Scientist: What stands out at this site is a histidine in a target loop, a polar ring beside a greasy helix. The target is the galactitol-specific IIA component of a PTS sugar-uptake system from Lactobacillaceae, and the binder is a nanobody. Both are numbered sequentially along the chains shown here.
Target sequence: MFSKSLVNLNVCVNNADELFDFIGKDAHEKGFANENYVRGLKKREAQYPTGLIFSDIKLALPHVDSIYINKPFIYVAKNAFPLKWFQMGDSKEMEVNNFLFLGIKEPQKQVGLLSSIIASFQDKSFVDDFKKIDTSDVMVKLMINKFAQIAV
Starting binder sequence: QVQLQESGGGLVQPGGSLRLSCAASGRISDVAAASWFRQAPGKEREFVATARWSKDGTFYADSVQGRFTVSRDNAKNTVYLQMNSLKPEDTAVYYCAILQYVRGSGLYFYWGQGTQVTVSS

Structure prediction before any mutation:
Amino acid sequence: MFSKSLVNLNVCVNNADELFDFIGKDAHEKGFANENYVRGLKKREAQYPTGLIFSDIKLALPHVDSIYINKPFIYVAKNAFPLKWFQMGDSKEMEVNNFLFLGIKEPQKQVGLLSSIIASFQDKSFVDDFKKIDTSDVMVKLMINKFAQIAV
Amino acid sequence: QVQLQESGGGLVQPGGSLRLSCAASGRISDVAAASWFRQAPGKEREFVATARWSKDGTFYADSVQGRFTVSRDNAKNTVYLQMNSLKPEDTAVYYCAILQYVRGSGLYFYWGQGTQVTVSS
């Protein structure tokens, strides 16, 4: 689920479409998602935005229907500057530069993981560590340490 | 699919307490978390507290830590926010929110209509 090859903390794109092209193509080429994944990301985000404002961080959770996913994954991305985004639920405008691309293959088994991700980004200690980390190796260790023991 | 109704807001003096309730109705399955947010006039909506739906786990914004307590009653599909030691800065419309995972489809976030909390002498 976590791999340093699924971390890019130095993305420098100008908008959501470029981000989905860049990260989505990489996830597809690595075998985690099928050929329709990028198109699915763009369509789903436009219809159901995934932006969230936590107490200490803003985050988006781009994801798609499980039919686009070959293997479960979480792709961690940070863009160099905030991108225009929209809030989950009510589509209000926001800015965001932190992203977790969610590859959900077995949705019923992953509810506990999703709950834990949301809870962790409300935790100031975890968020402080997440913000400071600028290398893929350290980021993967943080994510594995926090989430590897979560069942369902 | 999910409808949320907040209640329990009102006017209270500084130092007072209020208990907010949020009743959820509709399809209440695969809920990841229930949260409280607030929005003061002219400000952005901000996170207040969250509870995990199926497991123990609560999280609070720094501004309310130690004063507010979130809890849930899964039998009643209801989440609560106990607010103690209230300050004028806590004056806001308080919103309940539920994050639901719909199998095969993804994450969906539902908002309540809000309940006004006013803290003034």
The histidine is H63. How does the binder meet it?

Colleague: Through L107 in CDR3, which packs on H63 and on L114 of the helix, while its backbone hydrogen-bonds to R44 and H63. Nearby, Y101 covers I104, P107 and L114. The structures are modelled, and every verdict on binding is also computed, from how a structure prediction model scores the interface; nothing here is measured.

Scientist: Take CDR3 first: Y to F at position 101 with R to E at position 103. Y101 packs on target I104, P107 and L114; R103 lies on P107 and hydrogen-bonds to Q108. In which direction does the pair push predicted binding?

Colleague: Downward. The model settles on no reliable placement for either new side chain. Glutamate is shorter than arginine and opposite in charge, so it may not replace R103's contacts, but the pair doesn't show which mutation is responsible. The parent stays.

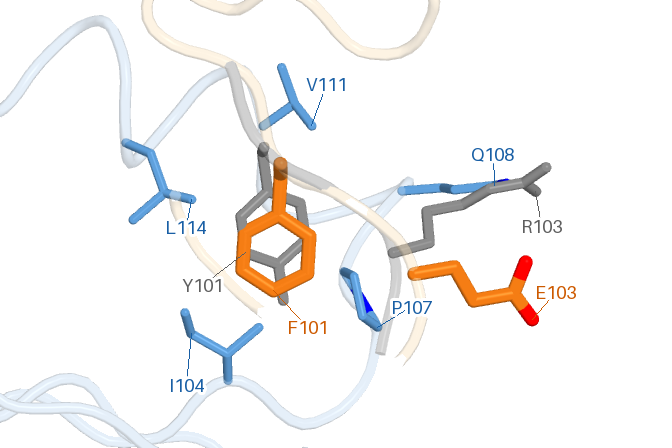
Y101F and R103E near target residues I104, P107, Q108, V111 and L114, with the old side chains gray, the new ones orange and the target's residues blue. Dashes in these pictures mark polar contacts in a single prediction; the text counts only contacts that most of the models share.

Scientist: On the same parent, L to F at position 99 and Y to I at position 101. L99 packs on target I118, and Y101 has the contacts just described. Could this give a tighter predicted hold?

Colleague: No, a much looser one is predicted, and the new contacts can't be read with confidence. Isoleucine has no aromatic ring to lay against P107, which may hurt, though the larger ring at 99 could matter too. The parent is unchanged.

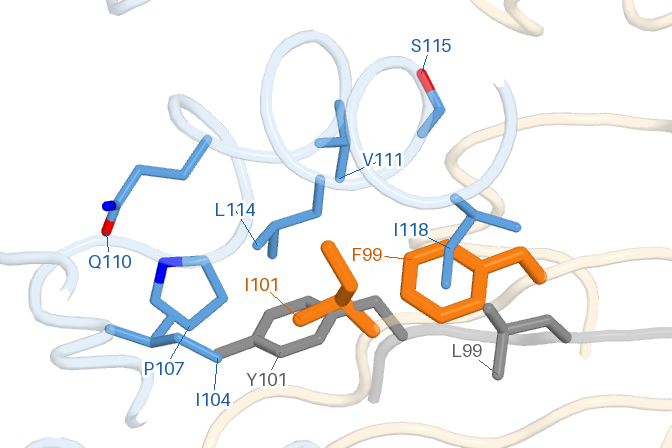
L99F and Y101I, with target residues including I104, P107, L114 and I118.

Scientist: Now a single mutation in CDR1, D to Q at position 30. D30 packs on target V111. Does it favour binding or disfavour it?

Colleague: Disfavours it, according to the prediction. Q30 has no dependable modelled position. The swap removes a negative charge, but D30 has no charged partner listed, so the contacts don't explain the loss. D30 stays.

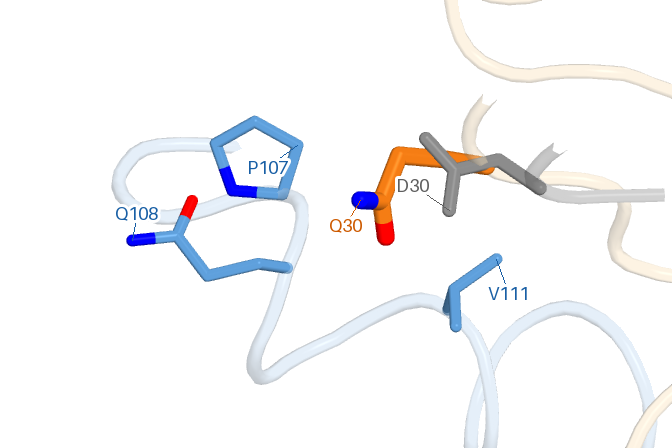
D30Q beside target residues P107, Q108 and V111.

Scientist: Back to CDR3 for three together: Y to F at position 101, G to S at position 106 and Y to R at position 108. Y101 is on I104, P107 and L114, G106 only grazes R44 and H63, and Y108 packs on target Y48. What is the impact on predicted binding strength?

Colleague: Binding strength is predicted to decrease, with no trustworthy contacts for the new residues. Arginine gives up the aromatic ring that faces Y48, a possible reason, but the three changes can't be separated. None is kept.

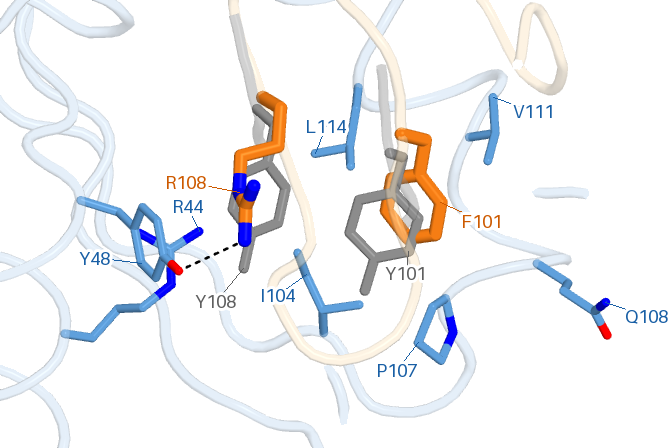
Y101F and Y108R, with target residues including R44, Y48, P107 and L114.

Scientist: In CDR2, R to I at position 52 and G to R at position 57. R52 hydrogen-bonds to target S115; G57 has no steady contact. How does this variant fare against the parent?

Colleague: It fares better, by prediction. I52 now packs on I118 and A119, and R57 just reaches A119. A greasy side chain plausibly suits that stretch of helix better than a charged one, though the gain belongs to the pair. Both mutations enter the parent.

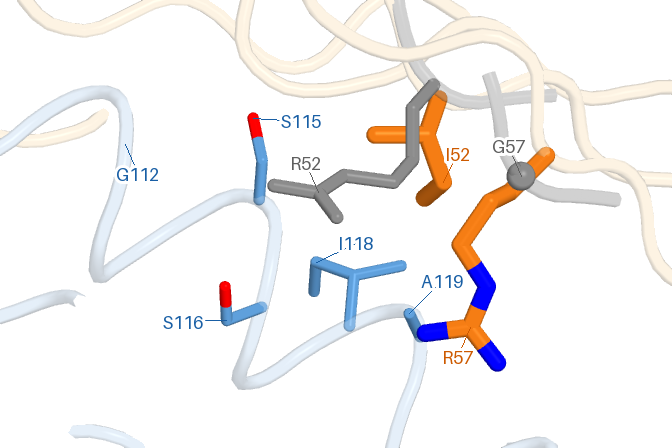
R52I and G57R near target residues G112, S115, S116, I118 and A119.

Scientist: From that new parent, R to G at position 57, undoing one change, with L to R at position 99. R57 only grazes A119, while L99 now packs on M88 and I118. In which direction does predicted binding go?

Colleague: Downward, and by a lot. Neither new residue has a clear modelled pose. Arginine puts a charge where leucine sits against two greasy side chains, a likely problem, but the loss of R57 is mixed in. The parent keeps R57 and L99.

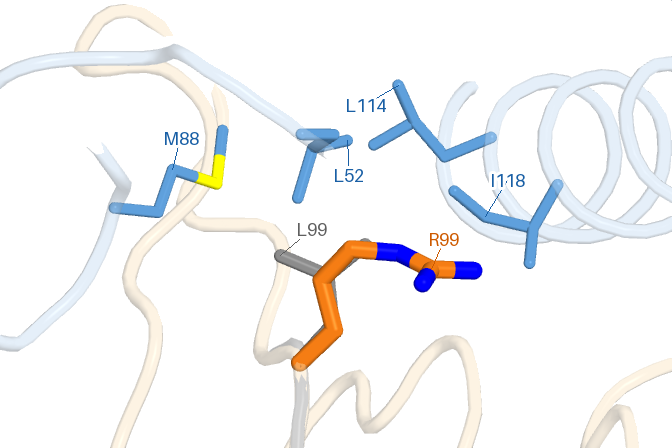
L99R, laid onto the earlier design's pose, with target residues L52, M88, L114 and I118.

Scientist: Then G to P at position 104 and S to A at position 105, both in CDR3. The backbone of G104 hydrogen-bonds to the backbone of target S66, and S105 lightly touches R44, V64 and D65. Could they give a tighter predicted hold?

Colleague: No, a far looser hold is predicted, with no confident contacts to inspect. Proline is much stiffer than glycine, so the loop may no longer take its shape, though the alanine could contribute. Neither change is carried forward.

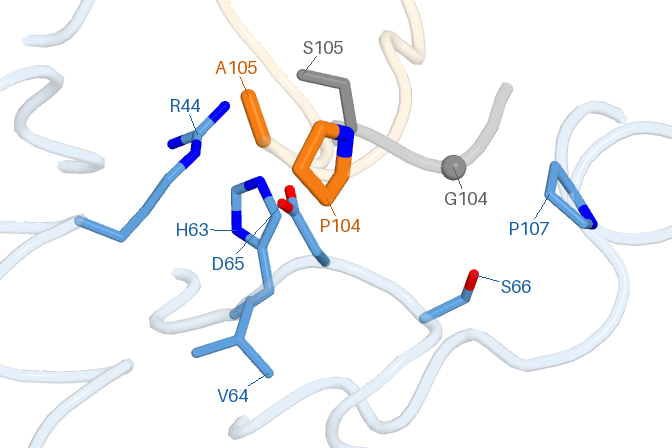
G104P and S105A, laid onto the earlier design's pose, near target residues including R44, H63, D65 and S66.

Scientist: A single mutation at the recent CDR2 change: I to D at position 52. I52 packs on target I118 and A119. Is it favoured or disfavoured?

Colleague: Strongly disfavoured in the prediction, and the aspartate finds no convincing place. A charged side chain is a poor match for isoleucine and alanine, the probable cause. I52 stays.

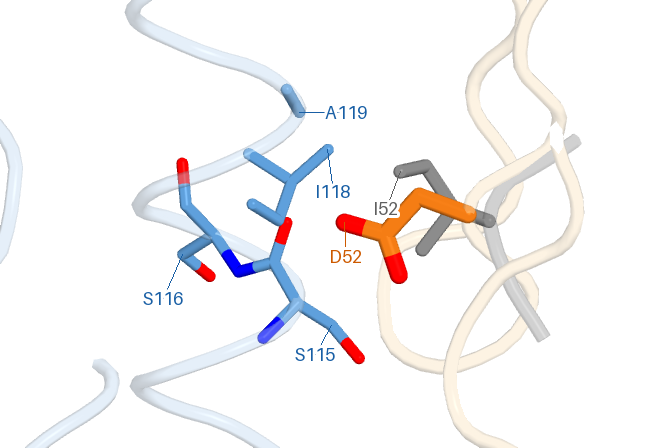
I52D, laid onto the earlier design's pose, with target residues S115, S116, I118 and A119.

Scientist: Three at once: A to Y at position 32, G to A at position 104 and S to N at position 105. A32 packs on L114 and its backbone hydrogen-bonds to S115; G104 and S105 are as before. What happens to predicted binding strength?

Colleague: It decreases, even though contacts appear. Y32 packs on V111 and L114 and hydrogen-bonds to the backbone of P107, while N105 packs on and hydrogen-bonds to Y48. Among the losses, I52 no longer packs on I118 and Y101 leaves L114. The contact list doesn't settle why the balance is negative. The parent holds.

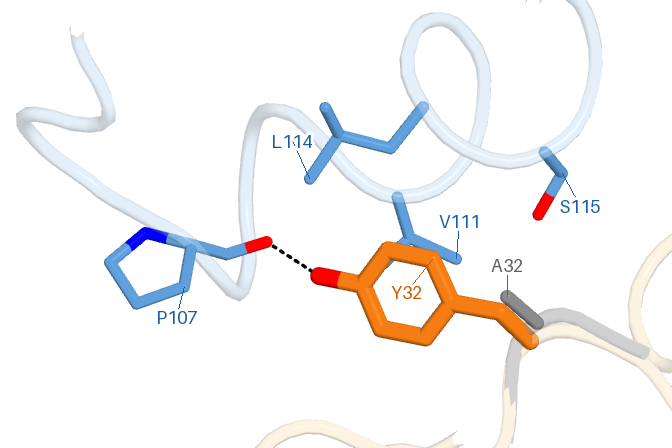
A32Y near target residues P107, V111, L114 and S115.

Scientist: Position 32 again, now A to I, with S to F at position 54 in CDR2. A32 touches L114 and S115 as before, and S54 barely meets S115. How does the pair fare against the parent?

Colleague: It fares better, by prediction. I32 packs on V111, L114, S115 and I118, and F54 packs on V111. Larger greasy side chains probably cover this helix face better, but the two share the credit. Both are carried forward.

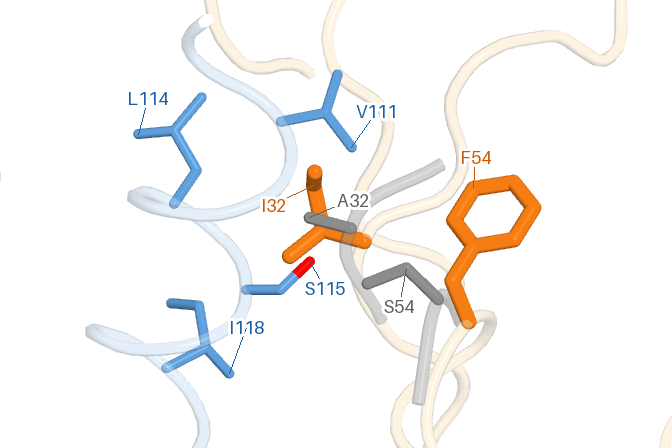
A32I and S54F near target residues V111, L114, S115 and I118.

Scientist: Next, Y to F at position 101 and F to I at position 109, both in CDR3. Y101 packs on I104, P107 and L114; F109 packs on L52, M88 and G89. Which way does predicted binding move?

Colleague: Upward. F101 keeps all three of the tyrosine's contacts, so its hydroxyl looks dispensable here. I109 keeps only M88, while I52 also gains S115. Those contacts don't really account for the gain, and the pair can't be split. Both join the parent.

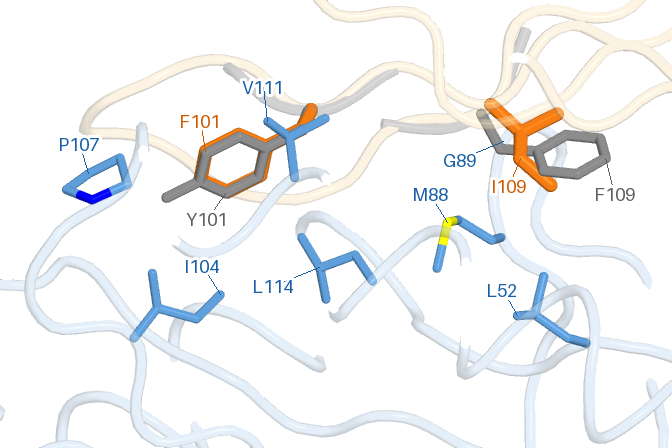
Y101F and F109I, with target residues including L52, M88, P107 and L114.

Scientist: Now the residue at the histidine: L to E at position 107. L107 packs on H63, M88 and L114, and its backbone hydrogen-bonds to R44 and H63. Could glutamate tighten the predicted hold?

Colleague: No, the hold is predicted to be far looser, with no reliable pose for E107. A negative charge probably sits badly where leucine packs against M88 and L114. L107 stays.

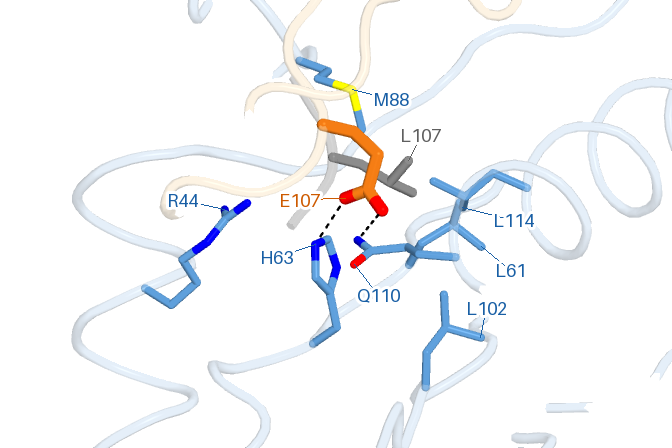
L107E, with target residues including R44, H63, M88 and L114.

Scientist: Three more: A to W at position 33, I to H at position 52 and F to M at position 101. A33 grazes I118, I52 packs on S115, I118 and A119, and F101 on I104, P107 and L114. Favoured or disfavoured?

Colleague: Disfavoured, the prediction says. W33 only brushes L52 and I118, H52 loses S115, and M101 loses L114. I32 also leaves L114, and R103 leaves P107. Thinner packing around L114 may be part of it, but no single mutation can be blamed. The parent is unchanged.

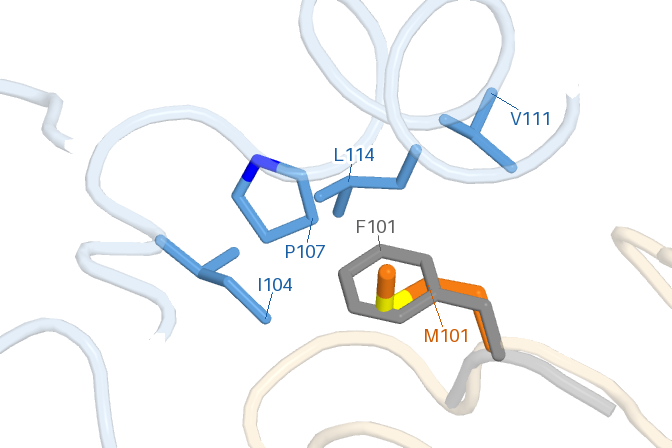
F101M near target residues I104, P107, V111 and L114.

Scientist: One mutation in CDR3: I to M at position 109. I109 packs on target M88. What is its impact on predicted binding strength?

Colleague: Binding strength is predicted to increase. M109 packs on L52 as well as M88, perhaps because methionine is longer and more flexible. This time the gain belongs to one mutation, and M109 enters the parent.

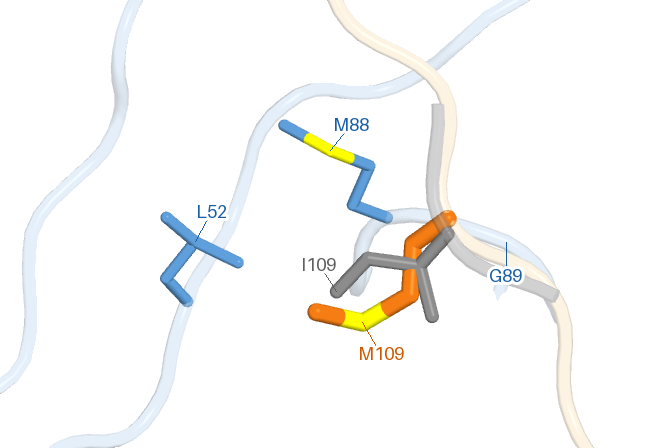
I109M near target residues L52, M88 and G89.

Scientist: From there, V to I at position 31, F to D at position 54 and Y to H at position 108. V31 has no steady contact, F54 packs on G112 and S115, and Y108 packs on Y48 and hydrogen-bonds to R44. How does this design compare with the parent?

Colleague: It fares better, by prediction. D54 hydrogen-bonds to S115, H108 still packs on Y48, and I31 touches nothing steadily. There are costs: R57 sits near the like-charged K146, and G104 loses its bond to S66. The contacts leave the net gain unexplained, and the three share it. All become part of the parent.

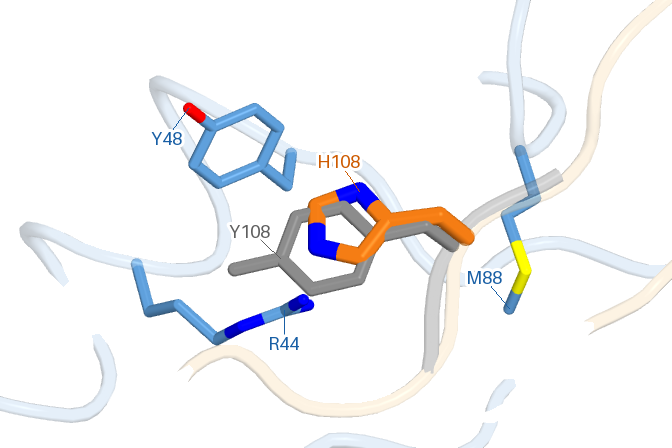
Y108H near target residues R44, Y48 and M88.

Scientist: And D to Y at position 54 alone? D54 hydrogen-bonds to target S115. In which direction does that push predicted binding?

Colleague: Downward. Y54 packs on G112 and S115 but loses the hydrogen bond, a plausible reason. M109 regains L52, while R45 no longer packs on K92. D54 stays.

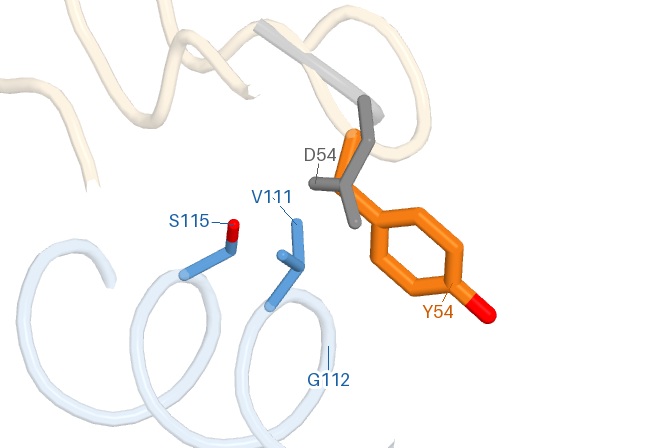
D54Y near target residues V111, G112 and S115.

Scientist: So which design stands at the end?

Colleague: The one carrying V31I, A32I, R52I, S54D, G57R, Y101F, Y108H and F109M. It is predicted to bind far better than the start, though whether it binds at all is unknown.
Final binder sequence: QVQLQESGGGLVQPGGSLRLSCAASGRISDIIAASWFRQAPGKEREFVATAIWDKDRTFYADSVQGRFTVSRDNAKNTVYLQMNSLKPEDTAVYYCAILQFVRGSGLHMYWGQGTQVTVSS

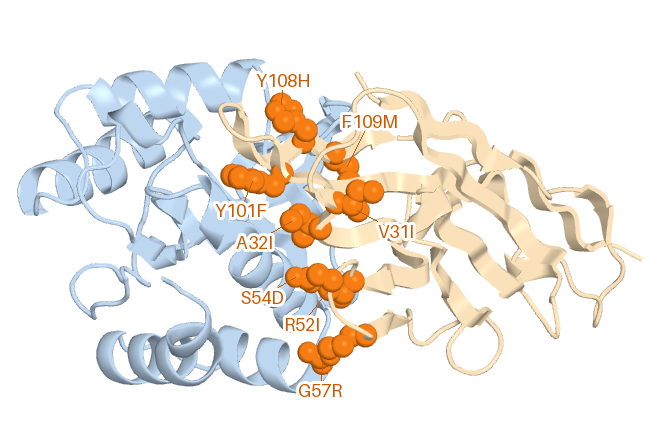
The whole final complex, with the target pale blue, the binder pale orange and the side chains that differ from the start as orange spheres.

Scientist: What does this target want from a binder, then?

Colleague: The predictions favor a greasy core against the helix that carries V111, L114 and I118. Position 52 wants a greasy side chain such as isoleucine, and aspartate there is strongly disfavoured. Leucine at 107 should stay greasy beside H63, M88 and L114. Leucine at 99 also looks valuable, though its replacements were never tested alone. Isoleucine at 32 and an aromatic ring at 101 look suitable, again from combined changes.

Around that core, needs differ. Position 109 favors methionine over isoleucine at M88. Position 54 favors aspartate over tyrosine near S115, and D30 is better kept than changed to glutamine. An aromatic residue at 108 seems to suit Y48, and R103 and the G104–S105 turn are safer left alone, though those hints come from mixed changes. Above all, avoid putting charge into the greasy core, and don't count contacts alone: some variants gain them and are still predicted to bind worse.